# Fitting a nanobody to a YCII-related domain

An exposed β-strand poses two chemical problems: its backbone needs hydrogen-bond partners, and the side chains around it need a complementary surface. On this target, a YCII-related domain-containing protein from Alphaproteobacteria, those side chains mix hydrophobic groups with several glutamates. All structures and binding effects here are computed, so treat them as plausible estimates rather than measurements.

Target: MIQLIYLQPGERMPHLSDDEPWLTVEASADGRFLGSGYGFKPSGEGVLYVSLPESDVSIEAALAAATEWAGEQGVPHIWVRTSPD

Starting nanobody: QVQLVESGGGLVQPGGSLRLSCAASGFTFSDYDMNWVRQPPGKGLEWVSDISADDGTATYADSVEGRFTIIRDNDKKMVYLQMTSLKTEDTAVYYCARGPPKDTESSPYADLAYEGQGTQVTVSS

Structure prediction before any mutation:
């Protein structure tokens, strides 16, 4: 089960090593919820996650898309910021 | 080895224009959708545009539609982003990235590979 970790305003994600995948969903000042992340294919090659417009219209859509990718990449946590800085 | 190298960024005033370039090597360029994404200062990645390998169809984030144009040149293995009517909120590092192979099922996110080091665009008066 993928764990959601909610960040308070101004709080930063803990430092991860360069070889650890990461995934965030962050509110933007324009009302979108942008997903972004970085992970690794089995070959060791890096892969980016970036949300598309259909998934950034609500927190629910953003988390659904991010959760799907996290399951595929084996990412255990999604860091969530529900308000813009 | 797969490489994408972005260039063409710079400092411009609001209302200005820039053209970004992305040189690709190490893969069959015509088989892959190509994307631009950007990272504003202190924020995560934001999808900007996609251009299809199949027919060259371009799609854009709402925030840039009408102002930015993505172009691909399969013969030169290049992707461009023509930016006009630039705004301060367009300030970011811009990356080109390889999208999925053509004929891949759509998903509500972009799963992108082999981004370069990026090129900085700064829009400031």

Numbering is sequential along each chain, without an antibody scheme. In the starting binder, residues 108, 110 and 112 of the third hypervariable loop, CDR3, pair with the backbone of target L52, V50 and L48. Each mutant builds on the running best, initially this starting design.

## Mutant 1: P108R and A110D

Binder P108 hydrogen-bonds to target L52 and S55 and touches E54 and A65, while binder A110 pairs with target V50 and touches L52. What happens when both become charged?

Prediction: A large loss. No reliable binding pose emerges, so neither the new contacts nor the responsible mutation can be identified.

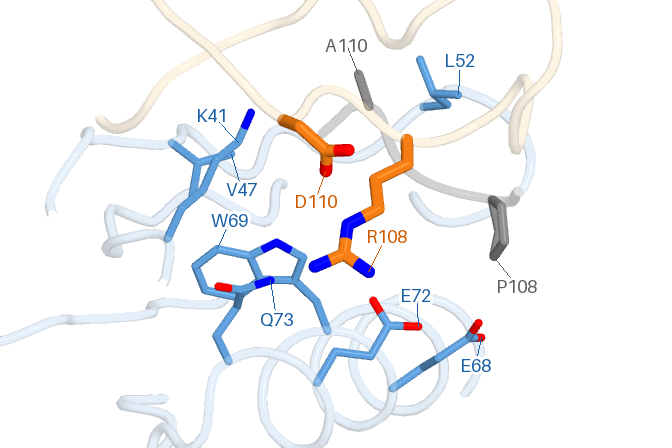
P108R and A110D overlaid on the earlier pose, with old side chains gray, new ones orange and target residues, including L52, E68 and W69, blue. Here and below, any dashes link polar atoms that lie close in one sampled model; the text follows the consensus of the predictions, so the two can differ.

## Mutant 2: Y109R

Binder Y109 rests against target Y49, A65, E68 and W69 and hydrogen-bonds to E72. How does arginine fare here?

Prediction: Binding is expected to weaken, and the binder cannot be placed with confidence. Nearby glutamates probably cannot compensate for losing the ring's packing.

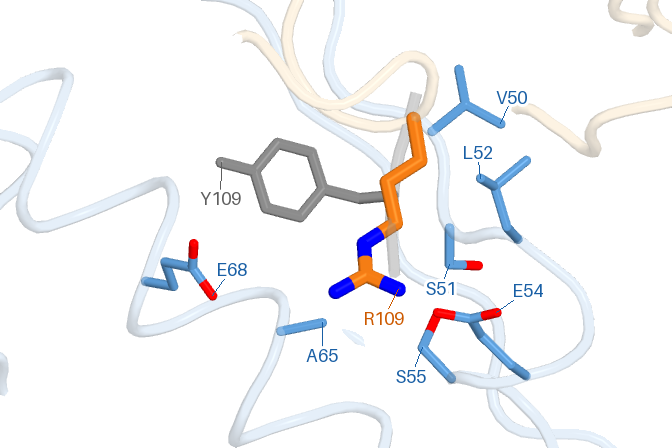
Y109R overlaid on the earlier pose, near target L52, A65 and E68.

## Mutant 3: R98Y, Y109P and D111S

Binder R98 has no stable target contact, Y109 lies against the target helix, and D111 sits near the like-charged target E72. What does replacing all three do?

Prediction: A loss. Binder Y98 and S111 hydrogen-bond to target E45 and W69, respectively, but P109 no longer reaches target A65 or E72. Neighboring P108 loses both hydrogen bonds, suggesting a distorted loop.

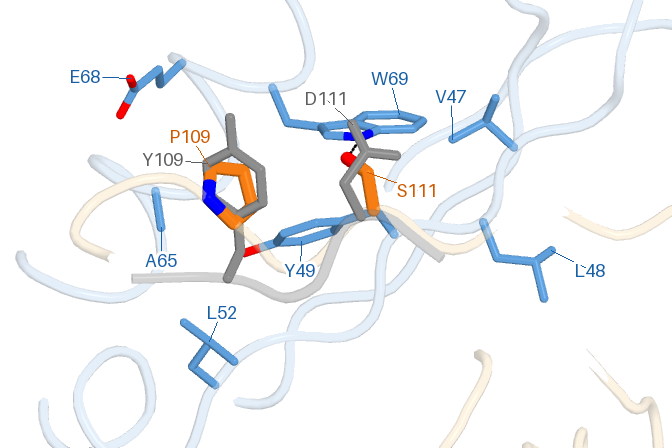
Y109P and D111S near target Y49, E68 and W69.

## Mutant 4: T104S

Binder T104, in CDR3, makes no lasting target contact. Does removing its methyl group matter?

Prediction: Essentially no change, and the starting design remains the running best. Serine also stays clear of the target.

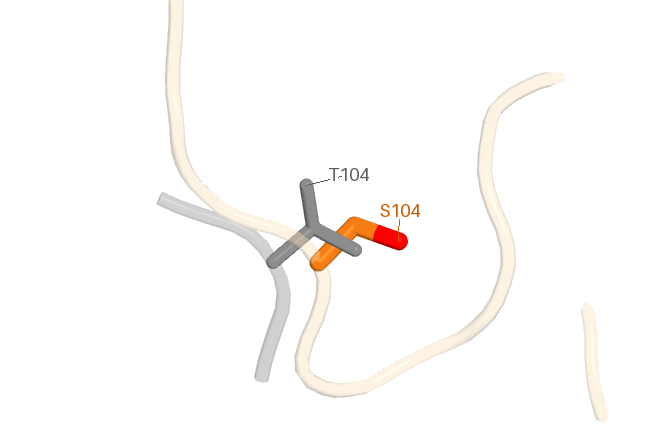
T104S, with no target residue close enough to draw.

## Mutant 5: E105K

Binder E105 also lacks a steady partner. What follows from reversing its charge?

Prediction: A gain, and E105K is carried forward. K105 makes no stable contact itself, but binder D111 now touches target W69, and binder Y114 pairs with the backbone of target G46. Lysine may suit the acidic target at a distance, though local contacts do not establish this.

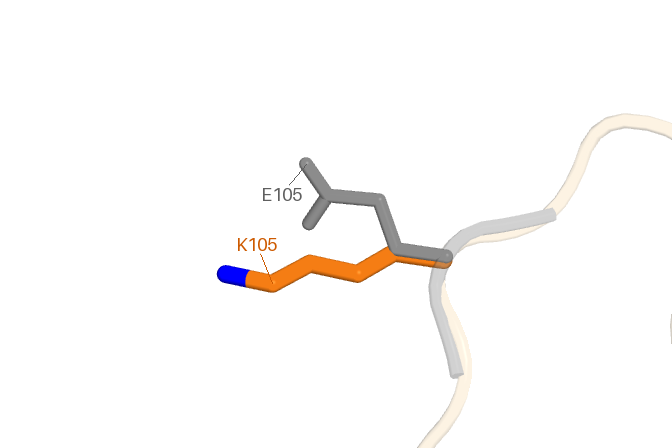
E105K, with no target residue within drawing range.

## Mutant 6: Y109W and A110F

Binder Y109 hydrogen-bonds to target E72, and binder A110 touches target L52. How do two bulkier side chains fare?

Prediction: The pair is predicted to impair binding greatly. W109 keeps its packing without the hydrogen bond, and F110 adds packing against target V50. Binder E46 loses its salt bridge to target R32, so the combined bulk may displace the nanobody framework.

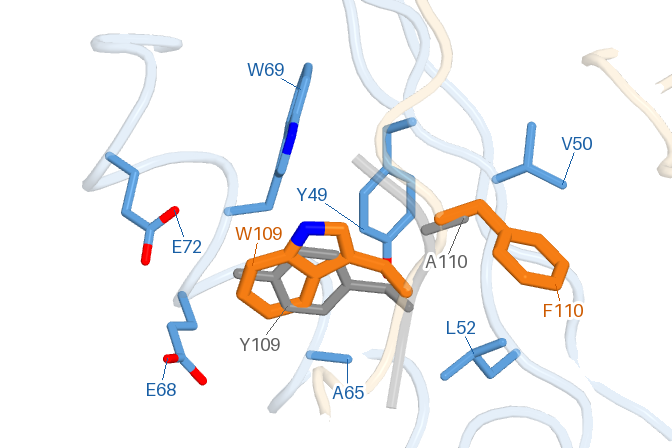
Y109W and A110F near target Y49, V50, L52 and W69.

## Mutant 7: A110I

Binder A110 pairs with target V50 and lies against L52. What does a larger, branched side chain do here?

Prediction: A large loss. I110 keeps both contacts, but binder D111 and Y114 lose theirs with target W69 and G46, while others form elsewhere. The binder may sit differently, although the size of the loss is not clearly explained.

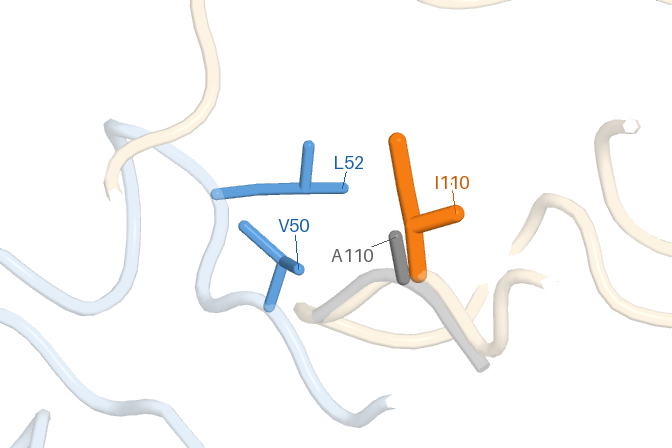
A110I beside target V50 and L52.

## Mutant 8: P108G and D111E

Binder P108 hydrogen-bonds to target L52 and S55. Binder D111 forms a salt bridge with target K41, touches W69 and lies near E72. What comes of a more flexible backbone and a longer acid?

Prediction: Binding is predicted to improve, and both mutations join the running best. G108 keeps the hydrogen bonds. E111 retains the salt bridge, reaches target V47 and hydrogen-bonds to W69, although binder Y114 loses its backbone pairing. The extra reach may ease repulsion from target E72, but neither mutation is tested alone.

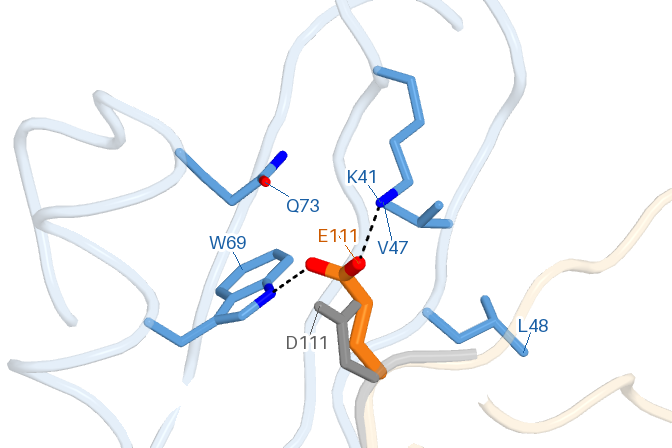
D111E near target K41, V47 and W69.

## Mutant 9: G108F, E111W and Y114L

Binder G108 bonds to target L52 and S55, E111 engages target K41, V47 and W69, and Y114 touches target L48. What if all three become more hydrophobic?

Prediction: A large loss, with no dependable pose. Crowding or removal of the salt bridge could contribute, but the cause is unresolved.

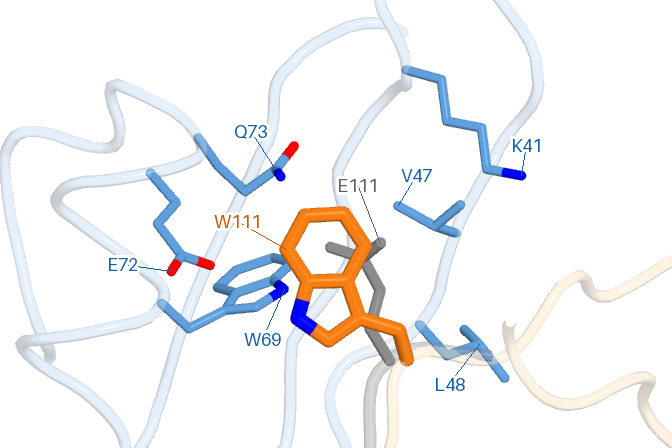
E111W near target K41, V47 and W69.

## Mutant 10: A110Y and L112M

Binder A110 and L112 pair with the target strand and touch target L52 and V50, respectively. How do a ring and a flexible thioether compare?

Prediction: Binding is expected to fall sharply. Local contacts survive, but binder V37 and W47 leave target V50, and the salt bridge to target R32 breaks. The altered loop may push the framework away.

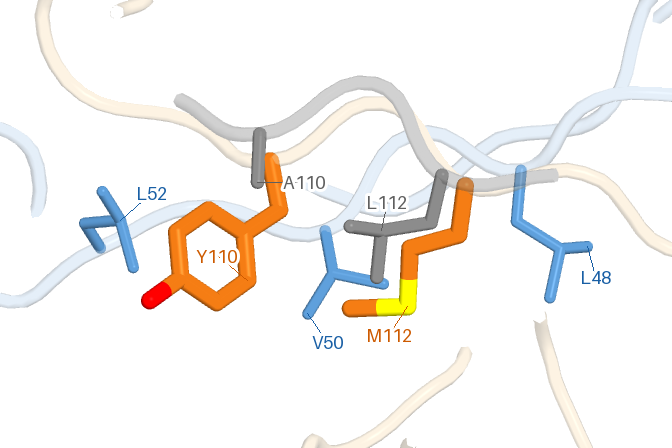
A110Y and L112M beside target L48, V50 and L52.

## Mutant 11: L112I

Binder L112 pairs with target L48 and touches V50. Does swapping it for its isomer matter?

Prediction: A large loss. I112 keeps those contacts, yet binder V37, W47 and E46 lose the same interactions as in the previous mutant. Since hydrophobicity hardly changes, side-chain shape probably governs how the framework settles.

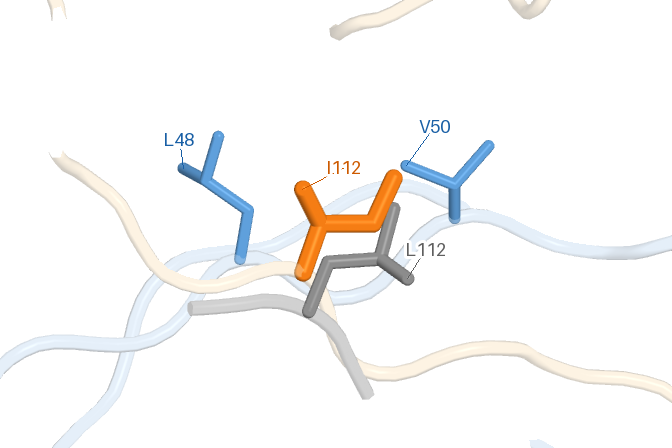
L112I beside target L48 and V50.

## Mutant 12: Y109H, L112W and Y114F

Binder Y109 contacts the target helix, while L112 and Y114 both meet target L48. What does a different set of rings do?

Prediction: This combination is predicted to impair binding severely, and no trustworthy pose results. Tryptophan may crowd the strand, but the three effects cannot be separated.

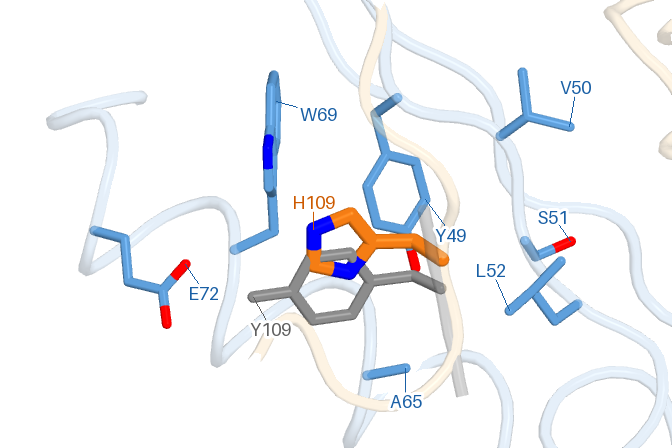
Y109H near target Y49, A65, W69 and E72.

## Mutant 13: A58T and A110I

Binder A58 has no steady target contact, and A110 still meets target V50 and L52. What happens when both gain a branch?

Prediction: Little change, and neither is retained. T58 has no stable partner, I110 adds packing against target V50, and binder R98 forms a salt bridge with target E45. Isoleucine's earlier cost thus seems to depend on context, whether A58T or the intervening P108G and D111E.

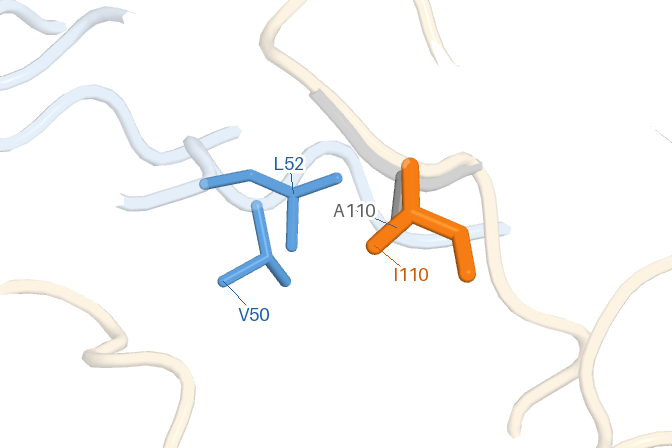
A110I next to target V50 and L52.

## Mutant 14: P100S and D103G

Binder P100 and D103 lie in CDR3 without persistent target contacts. What is the effect of more flexible residues?

Prediction: Modelled binding stays about level, and the running best stands. Neither new residue engages the target, and binder Y109 loses contact with target E68 at no evident cost.

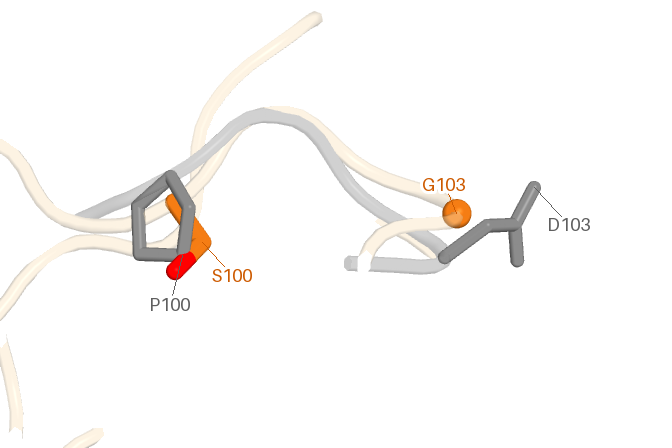
P100S and D103G, with no target residue near enough to show.

## Mutant 15: S30D, S107G and E111Y

Binder S30 has no stable partner, S107 grazes target A65 and E68, and E111 bonds to target K41 and W69. How do these three replacements fare?

Prediction: A large loss. D30 and G107 change little locally. Y111 lies against target K41, V47 and W69 but lacks glutamate's salt bridge and hydrogen bond, a likely cause that is not isolated here.

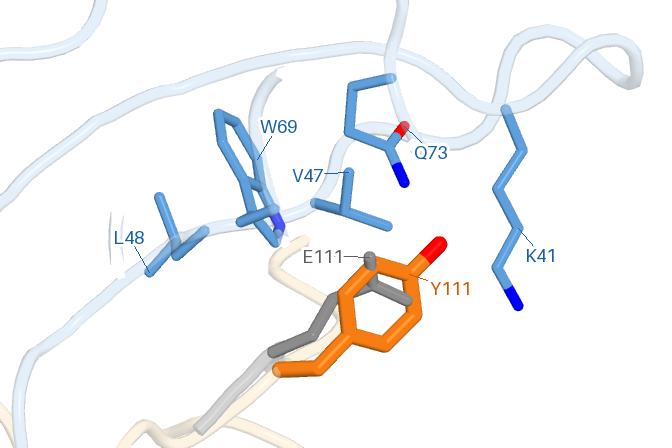
E111Y near target K41, V47 and W69.

## Mutant 16: P100S, P101S and S106Y

Binder P100, P101 and S106 make no lasting target contacts. What follows from removing two prolines and adding a tyrosine?

Prediction: A gain, and all three enter the running best. S100 makes a backbone hydrogen bond to target K41, while S101 and Y106 find no steady partner. The loop may relax toward the target, but P100S brings no gain in mutant 14, so credit belongs to the combination.

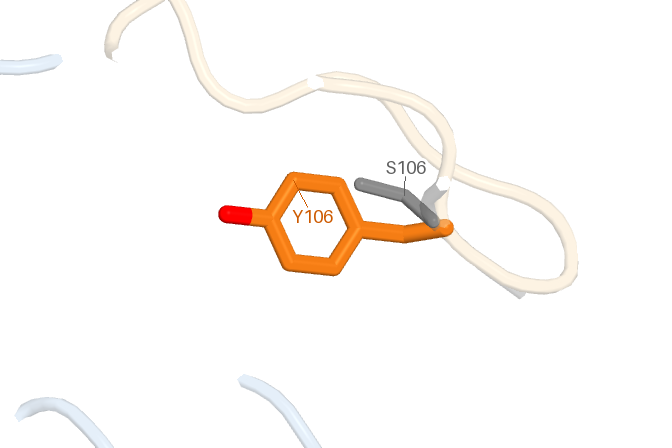
S106Y, with no target residue close enough to draw.

## Mutant 17: Y109H

Binder Y109 now touches target Y49, A65 and W69 and hydrogen-bonds to E72. How does a smaller, more polar ring compare?

Prediction: Histidine is predicted to impair binding greatly. It retains only the contact with target Y49, probably because it fills too little of the space beside the helix.

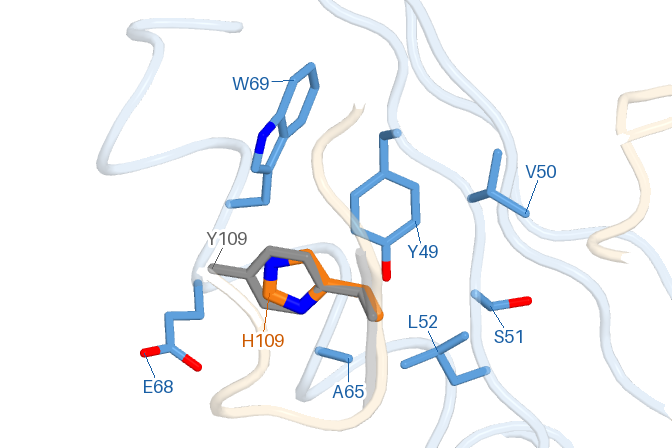
Y109H near target Y49, A65 and W69.

## Mutant 18: Y109F

Binder Y109 offers its hydroxyl to target E72 and its ring to Y49, A65 and W69. What happens without the hydroxyl?

Prediction: No appreciable change, so tyrosine stays. F109 loses the hydrogen bond but keeps the packing and adds target E68, while binder L112 gains contact with target V50. The ring appears to matter more than the hydroxyl.

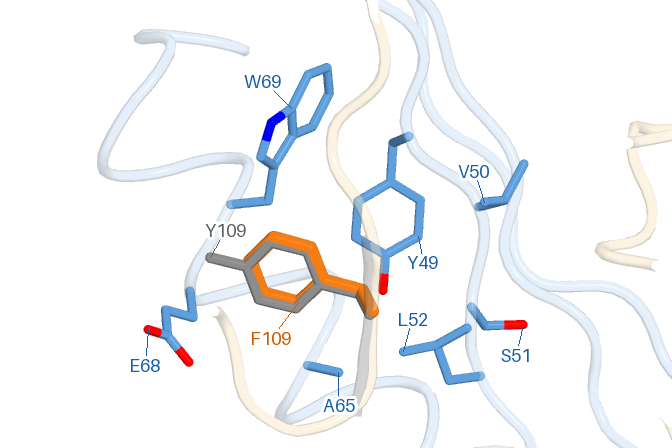
Y109F near target Y49, A65, E68 and W69.

## The overall best: P100S, P101S, E105K, S106Y, P108G and D111E

Mutant 16 is the overall best, with a confidently modelled interface and a large predicted gain over the start.

Final nanobody: QVQLVESGGGLVQPGGSLRLSCAASGFTFSDYDMNWVRQPPGKGLEWVSDISADDGTATYADSVEGRFTIIRDNDKKMVYLQMTSLKTEDTAVYYCARGSSKDTKYSGYAELAYEGQGTQVTVSS

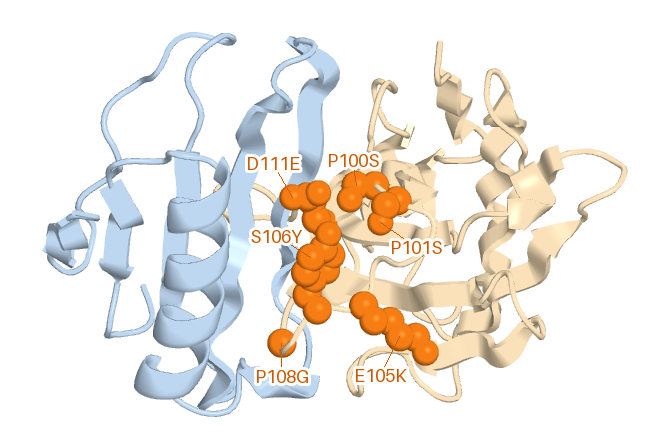
The final complex, with the target pale blue, the binder pale orange and side chains that differ from the start as orange spheres.

## What this target wants from a binder

The predictions favor backbone pairing from binder positions 108, 110 and 112 to target L52, V50 and L48, here supplied by glycine, alanine and leucine. The framework completes the interface: binder V37, L45 and W47 cover target V50, and binder E46 forms a salt bridge with target R32.

They also favor tyrosine or phenylalanine at binder 109, against target Y49, A65 and W69, and glutamate at binder 111, within reach of target V47 and W69. Earlier in the loop, K105 is predicted to help, as are S100, S101 and Y106 together.

The predictions argue against histidine or arginine at binder 109 and isoleucine at 112. Aromatic residues at 110 or 111 appear only in combinations with large predicted losses, and isoleucine at 110 is tolerated in just one of two settings. Above all, they disfavor mutations that preserve their own contacts while loosening the framework's hold on the target.